The target is a putative toxin-antitoxin system toxin component, PIN family, from Betaproteobacteria bacterium.

Target sequence: MRVVVDTNVMVSSFFGGPPRAVIDCWRRGEFTLCVSRPLVDEYVEVLQRLGVRKDLVRELLELWAAGYHVVFADATRPLRVVPADSDDNMLFECAVALKAKTIVTGDRAVRRVQRYMDIDVVTPTEFLKIHAK

Starting binder: QRRRLFARLFKSPENYLRFLLFLYPIVKRIFANDDDPPPPPPPDDDDDDDDDEERRRRRKKRNKQLIQYFKNAIEEYAKFVERKRRRRQ

Predicted complex (target, then binder):
């Protein structure tokens, strides 16, 4: 299963709660993380801005360097799914490019979409309910 | 070992190469000149300078290993991609 994780969820995962539980699913190999150039740039920029420990950022980059359950969209097509914020459209652009089934986000504007094509938009808590054993 | 790594990780070795080439400058920017002091240890009753220096050495070694892994992986995947491309011609 291919999943796009919004930057706020990825970053919040370093501080606990449902975002961490989502990323723990990925670390256990339970889904494939989908990333694109702008999404990775945003992850790194925000992780650095918030001062997330460099050893934690290194571990993430080590997993990506190993190709650990990650796929990359080198190019995406522009979309206008979220009119209020063009940066949120990158989540859908990544998901379409990589045929992801799910976008995980807590952002209200992105969540209002609920579903775009065959892509479900869920919160971390909703993701865990759907994929909890 | 290297052949199994490439075959197991990506169905599209060209796309993986692009991912590595995209990540490499980011990794270098973050880790090549790790001049930032480490976070202070928890306040405790004792300062142990030998332990701090050893932690710093391990961190520098891990950072160097990461940068070298990217460099090696890019070089090997580029050779694999070029060999595959020649066969298709």
């Amino acid at each position: 299963m291919r999943v796009v994780v919004d930057t706020n969820v990825m970053v919040s995962s370093f501080f606990g709660g449902p975002p961490r539980a989502v990323i723990d699913c990925w670390r256990r190999g339970e889904f494939t993380l989908c990333v694109s150039r702008p999404l990775v740039d945003e992850y790194v920029e925000v992780l650095q801005r918030l001062g997330v420990r460099k050893d934690l950022v290194r571990e993430l980059l080590e997993l990506w360097a190993a190709g650990y359950h990650v796929v990359f969209a080198d190019a995406t097509r522009p979309l206008r799914v979220v009119p209020a914020d063009s940066d949120d459209n990158m989540l859908f652009e990544c998901a379409v490019a990589l045929k992801a089934k799910t976008i995980v986000t807590g952002d209200r504007a992105v969540r209002r979409v609920q579903r775009y094509m065959d892509i479900d938009v869920v919160t971390p808590t909703e993701f865990l309910k759907i994929h909890a054993k | 070992q290297r052949r199994r790594l490439f075959a197991r990780l990506f169905k599209s070795p060209e796309n993986y190469l692009r991912f590595l080439l995209f990540l490499y400058p980011i990794v270098k920017r973050i880790f090549a000149n790790d001049d930032d002091p480490p976070p202070p240890p928890p306040p405790d009753d004792d300062d142990d300078d030998d332990d701090d220096e050893e932690r710093r050495r391990r961190r520098k070694k891990r950072n160097k290993q990461l940068i070298q892994y990217f460099k090696n992986a890019i070089e090997e995947y580029a050779k694999f991609v070029e060999r595959k491309r020649r066969r298709r011609q």

All structures and changes in binding described here come from prediction, not experiment.

Round 1 makes Leu20Met, Ile26Lys and Phe70Tyr in the binder. Leu20 and Phe70 both rest against target Ala65, and Ile26 against target Val44. The variant is predicted to bind far more weakly than the starting design, and no reliable complex emerges. A charged lysine beside a valine is a plausible cause, though the three edits cannot be separated.

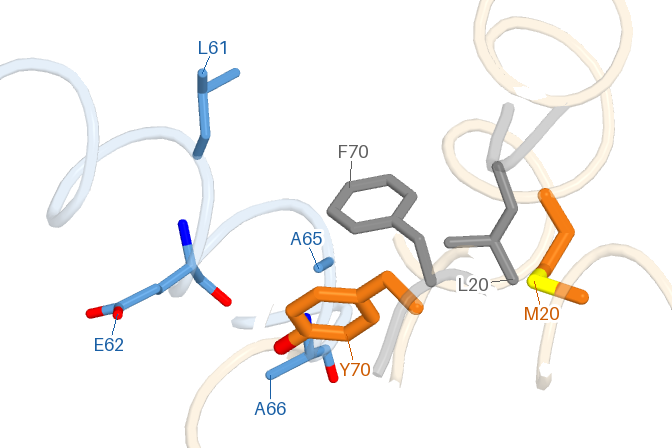
Phe70Tyr and Leu20Met on the earlier pose near target Leu61, Glu62 and Ala65, with old side chains gray, new ones orange and target residues blue. Each close-up shows one of several predicted models, with close polar atoms joined by dashes; the text goes by what most predictions agree on, which may be fewer bonds.

Round 2 tries Phe31Tyr and Asp34Leu. Binder Phe31 lies against target Lys54, Val57, Arg58 and Leu61, while Asp34 forms a salt bridge with that same lysine. The pair is predicted to be very harmful, leaving the binder's placement uncertain. Leucine cannot keep the salt bridge, and tyrosine may push a hydroxyl into a largely nonpolar contact.

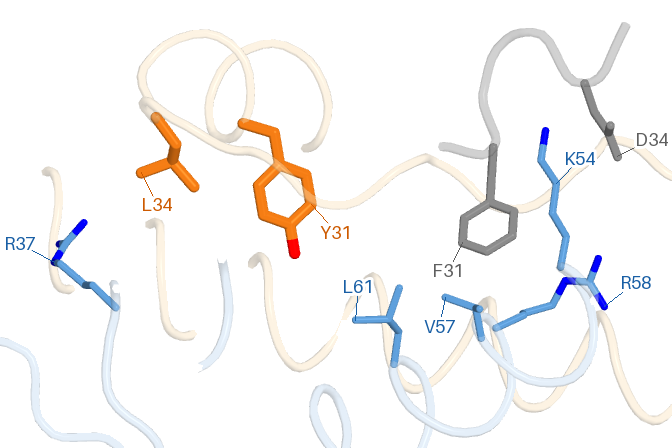
Phe31Tyr and Asp34Leu, overlaid on the earlier pose by target Lys54, Val57, Arg58 and Leu61.

In round 3, the edits are Phe22Thr and Asn63Arg. Binder Phe22 covers target Arg37, Val40, Asp41 and Phe72, and Asn63 hydrogen-bonds to target Arg58. Predicted binding is much weaker, with no dependable pose. Threonine is probably too short to span the patch, and the new arginine would face another positive charge.

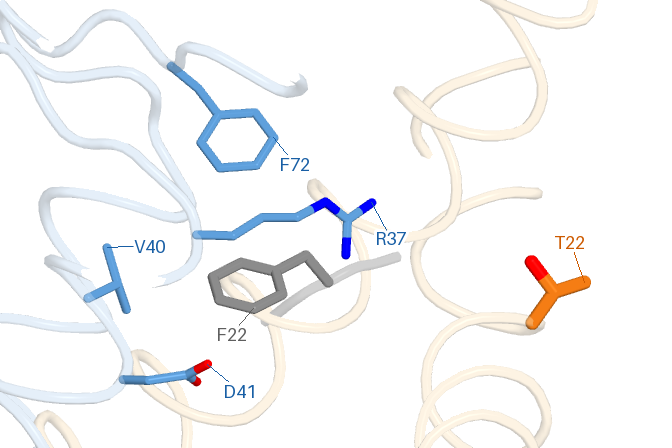
Phe22Thr, overlaid on the earlier pose among target Arg37, Val40, Asp41 and Phe72.

Round 4 combines Arg62Ala with Tyr69Phe. Binder Arg62 presses against the like-charged target Arg58, and Tyr69 has no lasting contact. This design is predicted to bind more tightly and becomes the running best. Ala62 still touches Arg58, and Phe69 now meets target Ala65. Relief of charge repulsion and the added nonpolar contact may both contribute.

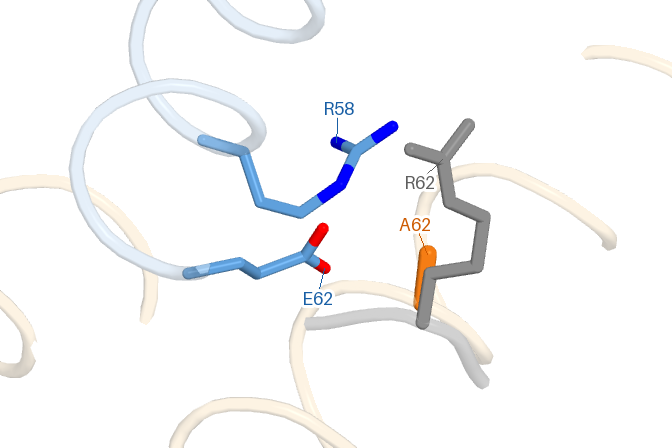
Arg62Ala beside target Arg58 and Glu62.

Round 5 brings Asp36Ser, Pro39Asp and Lys71Glu. None of these binder positions holds a steady contact in the running best, although Asp36 paired with target Lys54 at the start. The set is predicted to be helpful, and all three edits carry forward. The new residues make no steady contacts either, so the interface offers no direct explanation.

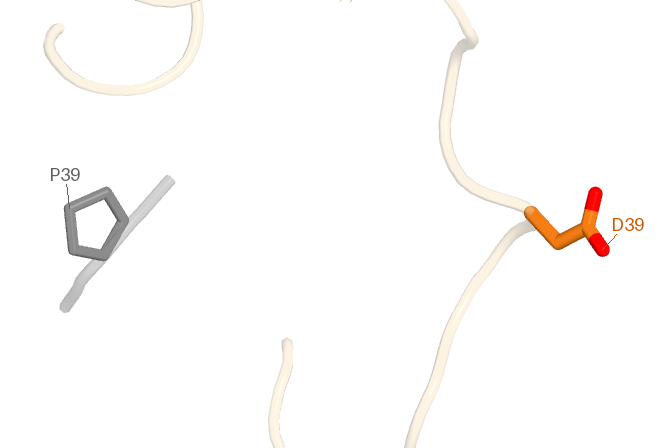
Pro39Asp, with the old binder laid onto the new pose and no target residue near enough to draw.

Round 6 tests Asn15Asp, Phe31Met, Ala62Leu and Phe70Tyr. Binder Asn15 hydrogen-bonds to the backbone of target Phe72, Phe31 fills the patch from Lys54 to Leu61, Ala62 touches Arg58, and Phe70 touches Ala65. The result is predicted to bind more weakly than the running best. Asp15 loses the hydrogen bond and Met31 reaches only Arg58, which Leu62 also touches. Tyr70 keeps Ala65 and adds a bond to the Leu61 backbone, but elsewhere binder Arg18 loses its salt bridge to target Asp74, and Phe22 its contact with Asp41. The losses seem to outweigh the new bond.

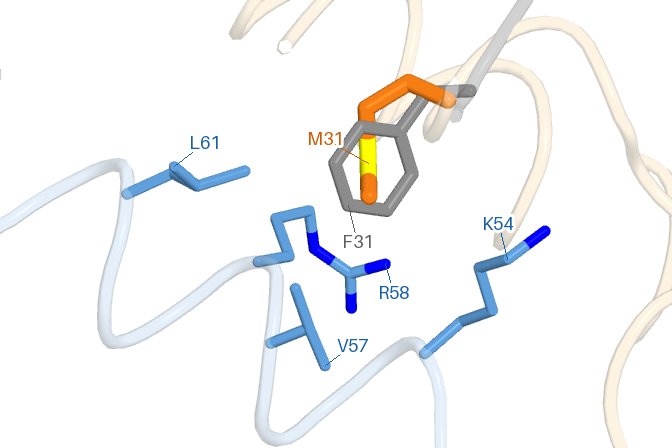
Phe31Met against target Lys54, Val57, Arg58 and Leu61.

Round 7 makes Arg18Leu, Leu20Tyr, Arg55Lys and Phe69Leu. Binder Arg18 pairs with target Asp74, Leu20 and Phe69 touch target Ala65, and Arg55 has no regular partner. Together the edits are predicted to be severely harmful, and the binder finds no convincing position. Likely reasons are the missing charge at 18 and reshaped packing around Ala65.

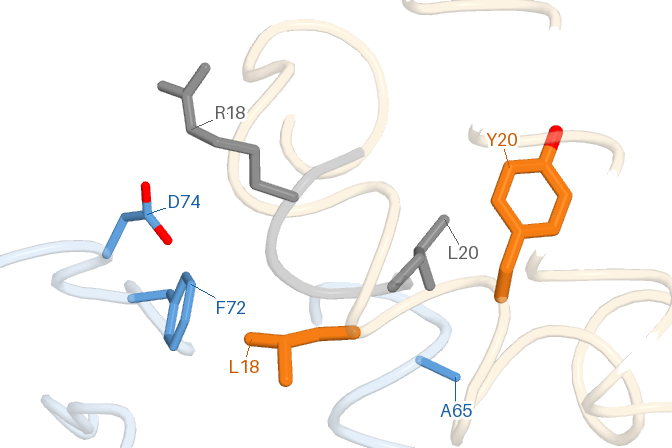
Arg18Leu and Leu20Tyr, overlaid on the earlier pose near target Ala65, Phe72 and Asp74.

Round 8 consists of Arg8Lys, Phe22His and Arg55Lys. Of the old binder residues, only Phe22 has steady contacts, with target Arg37, Val40, Asp41 and Phe72. Weaker binding is predicted. His22 hydrogen-bonds to Arg37 and Asp41 but no longer packs against Val40 or Phe72. Lys8 grazes target Thr32, Lys55 stays free, and binder Asp39 reaches target Arg53. Polar bonds replace some nonpolar packing, but the decline cannot be assigned to histidine alone.

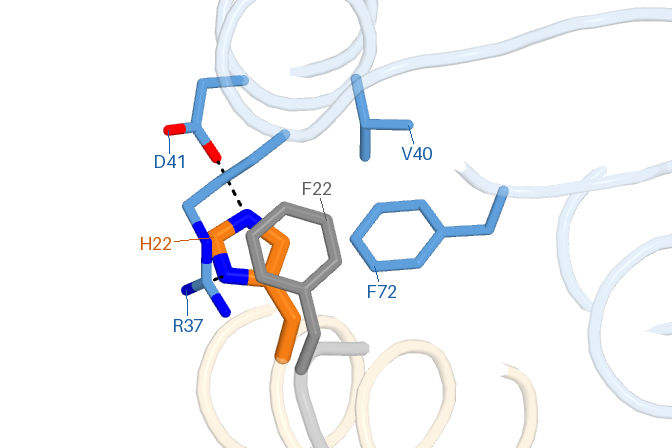
Phe22His among target Arg37, Val40, Asp41 and Phe72.

Round 9 introduces Arg2Leu, Asn15Glu, Asp50Glu and Leu66Phe. Binder Asn15 bonds to the target's Phe72 backbone, Leu66 lies on target Arg58 and Glu62, and the other two have no steady partners. The variant is predicted to bind much more weakly. Glu15, Leu2 and Glu50 hold no contacts, while Phe66 adds target Leu61. Binder Arg18, Phe22 and Val27 lose packing against Asp74, Asp41 and Leu61, respectively. Like aspartate, glutamate lacks asparagine's hydrogen-bond donor, and the ring at 66 may displace its neighbors.

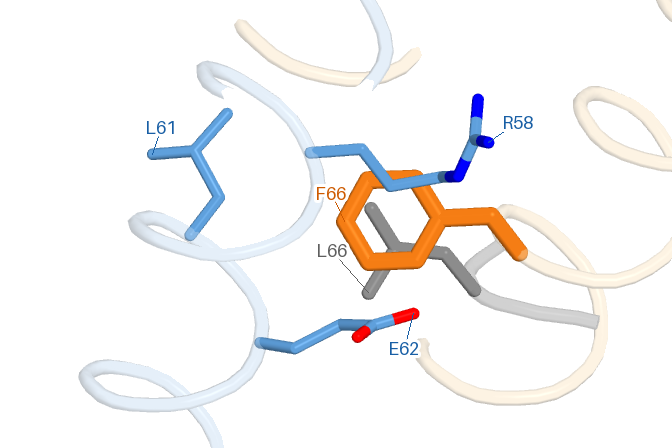
Leu66Phe next to target Arg58, Leu61 and Glu62.

Round 10 applies Arg18Lys, Leu23His, Arg29Gln and Phe31Leu. In that order, the old binder residues pair with target Asp74, touch Trp64, hydrogen-bond to Gln48 and cover the patch from Lys54 to Leu61. The combination is predicted to do great harm, and the complex cannot be modelled with confidence. A polar histidine against tryptophan and a smaller side chain at 31 are among several possible causes.

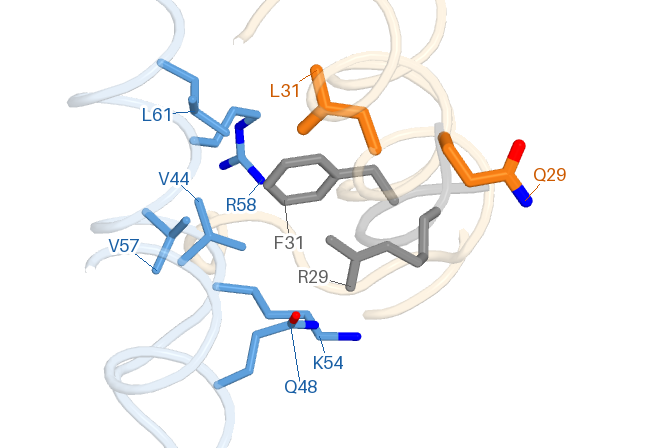
Phe31Leu and Arg29Gln, overlaid on the earlier pose near target Gln48, Val57, Arg58 and Leu61.

Round 11 pairs Tyr16Phe with Arg29His. Binder Tyr16 hydrogen-bonds to the backbone of target Ala65, and Arg29 to target Gln48. Binding is predicted to be far weaker, with no trustworthy arrangement of the chains. Phenylalanine has no hydroxyl and histidine has less reach than arginine, so both bonds may be lost.

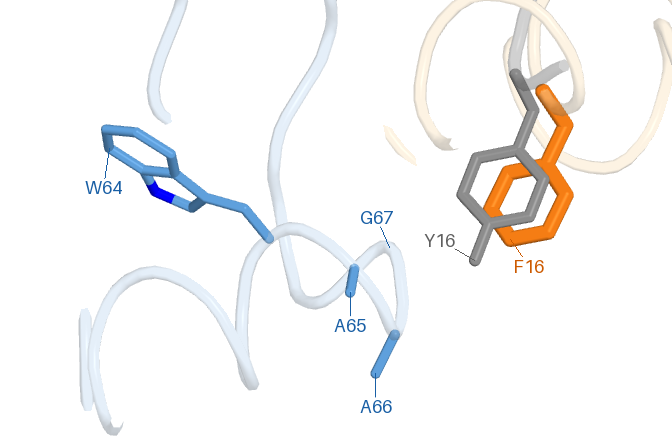
Tyr16Phe, overlaid on the earlier pose beside target Trp64, Ala65, Ala66 and Gly67.

In round 12, Tyr16Ile, Phe31Arg and Leu66Met go in together. Binder Tyr16 bonds to target Ala65, Phe31 sits on Lys54, Val57, Arg58 and Leu61, and Leu66 meets Arg58 and Glu62. These edits are predicted to be strongly harmful, and the pose is unresolved. Isoleucine offers no side-chain hydrogen bond, and Arg31 would probably be repelled by Lys54 and Arg58.

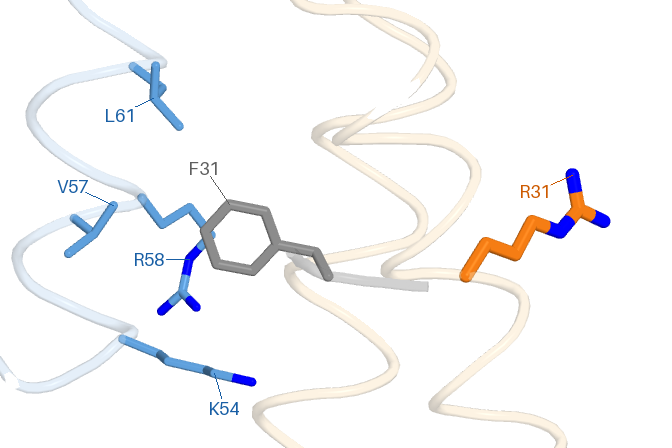
Phe31Arg, overlaid on the earlier pose against target Lys54, Val57, Arg58 and Leu61.

Round 13 makes the single edit Leu9Asn, at a position in the binder's first helix with no steady target contact. It is predicted to be helpful and joins the running best. Asn9 hydrogen-bonds to the backbone of target Gly67 and touches His69, while neighboring binder Phe10 settles against target Val70, Val71 and Phe72. The small polar side chain appears to draw this segment onto the target's strand, widening the interface.

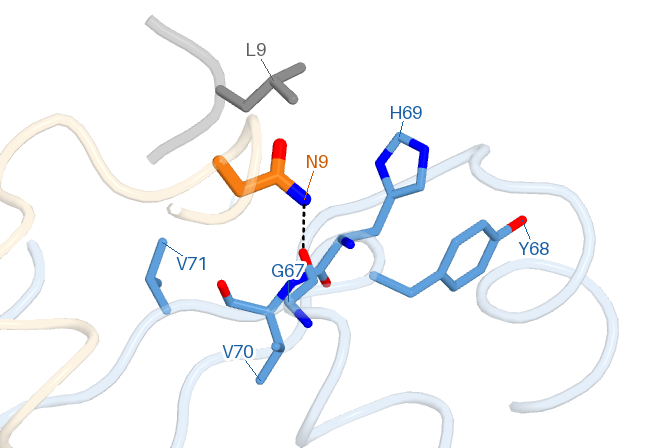
Leu9Asn by target Gly67, His69 and Val70, with the old binder laid onto the new pose.

Round 14 tries Arg18Lys, Phe19Asn, Leu23Met and Phe31Arg. Binder Arg18 pairs with target Asp74, Phe19 nestles among Val35, Trp64, Val70 and Phe72, Leu23 touches Trp64, and Phe31 covers the patch around Arg58. The design is predicted to bind far more weakly and has no credible docked position. Asparagine is a poor match for the hydrophobic pocket, and arginine at 31 again faces positive charges, so either could be responsible.

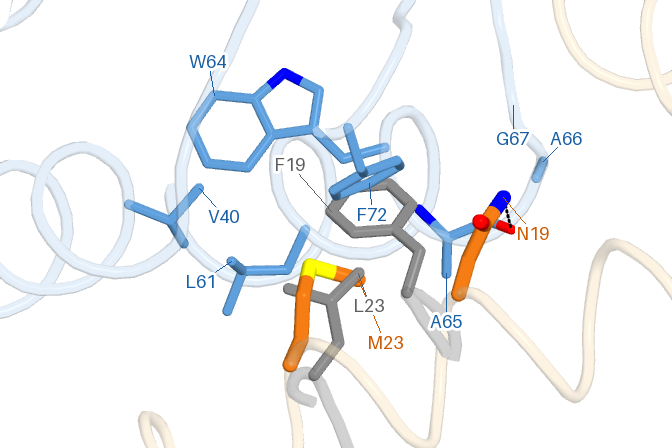
Phe19Asn and Leu23Met near target Val40, Leu61, Trp64 and Phe72.

Round 15 makes Phe10His, Val27Ala and Phe69Tyr. Binder Phe10 lies along target Val70, Val71 and Phe72, Val27 touches Leu61, and Phe69 touches Ala65. The set is predicted to be harmless but no improvement, so it is not kept. His10 shifts to target Gly67, Ala27 only brushes Leu61, and Tyr69 adds Ala66, while binder Asn9 loses its bond to Gly67. Gains and losses may cancel, or these contacts may matter little.

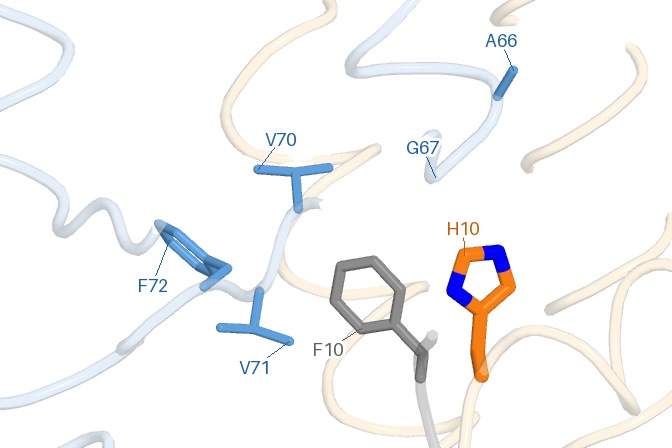
Phe10His near target Gly67, Val70, Val71 and Phe72.

Round 16 combines Phe22His, Val27Ala, Arg59Gln and Ala73Leu. Binder Phe22 covers target Arg37, Val40, Asp41 and Phe72, Val27 meets Leu61, and the other two have no lasting contacts. Tighter binding is predicted, and all four edits enter the running best. His22 bonds to Asp41 and to both the side chain and backbone of Arg37, this time keeping Val40. Leu73 reaches target Ala65, while Ala27 skims Leu61 and Gln59 skims Lys54 and Arg58. Binder Phe69 gains target Glu62 and Ala66, and the Pro40 backbone bonds to target Arg53. Since His22 also appeared in round 8, the benefit probably depends on its context, perhaps the fuller packing around Ala65 or one less positive charge near Arg58.

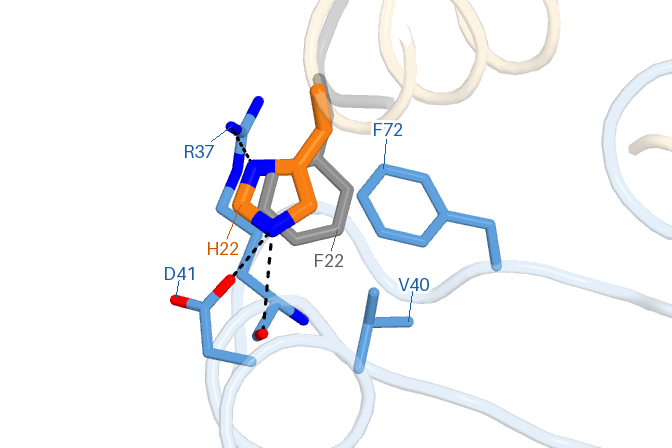
Phe22His with target Arg37, Val40, Asp41 and Phe72.

Round 17 tests Pro40Asp and Leu66Tyr. Binder Pro40 bonds through its backbone to target Arg53, and Leu66 rests on target Arg58 and Glu62. The pair is predicted to be very harmful. Asp40 hardly reaches Arg53, while Tyr66 keeps leucine's partners. Binder Leu23 gains target Ala65, but Phe31 loses Leu61, Ala62 loses Arg58, and Phe69 loses Glu62. As in round 9, a ring at 66 may crowd the interface, and removing proline may also loosen the loop.

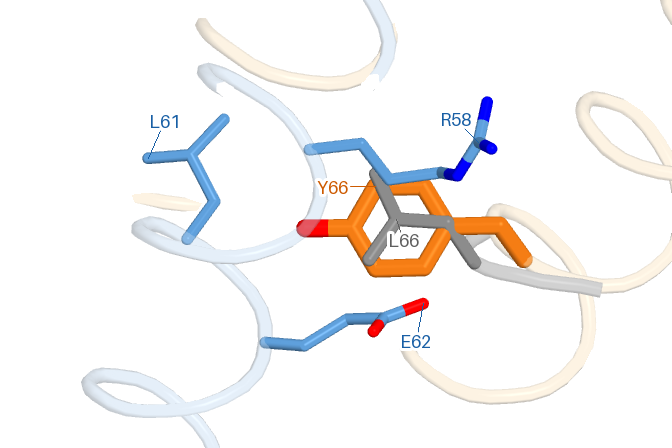
Leu66Tyr beside target Arg58, Leu61 and Glu62.

The best design overall comes from round 16 and carries the edits of rounds 4, 5, 13 and 16. It is predicted to bind far more tightly than the start, with a confidently modelled interface.

Final binder: QRRRLFARNFKSPENYLRFLLHLYPIAKRIFANDDSPPDPPPPDDDDDDDDDEERRRRQKKANKQLIQFFENLIEEYAKFVERKRRRRQ

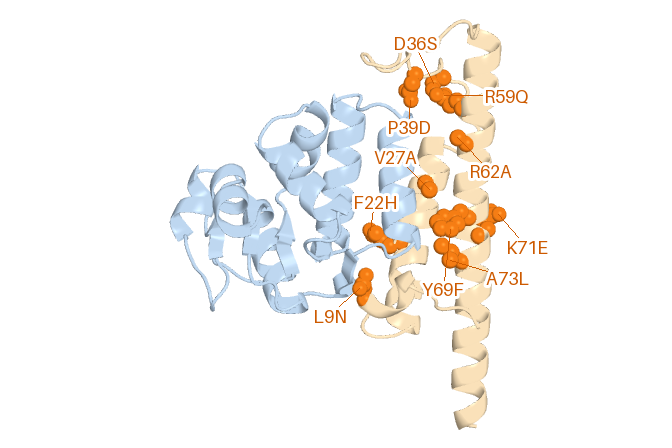
The final complex, with the target pale blue, the binder pale orange and side chains that differ from the start as orange spheres.

Most edits came in groups, so individual preferences are inferences. The predictions favor a hydrophobic core along the binder's second helix: Phe19 in the pocket by target Trp64 and Phe72, Leu23 on Trp64, Ile26 on Val44, and Phe31 across Val57, Arg58 and Leu61. Every design that replaces Phe31 is predicted to bind more weakly. Binder Leu20, Phe69, Phe70 and Leu73 surround target Ala65 with nonpolar side chains.

Around that core, the predictions favor polar partners for the target: binder Asn15 and Tyr16 for the Phe72 and Ala65 backbones, Arg18 for Asp74, and Arg29 for Gln48. Position 22 suits a ring, either phenylalanine or, in some contexts, a hydrogen-bonding histidine. Asn9 is the only edit predicted to help on its own, although its bond to target Gly67 does not persist in the final model.

Near target Arg53, Lys54 and Arg58, the predictions favor neutral or acidic binder residues, such as Asp34, Ser36, Asp39, Pro40, Ala62 and Asn63. They argue against positive charge facing that patch, acids at 15, aromatic rings at 66, and polar substitutions in the hydrophobic core.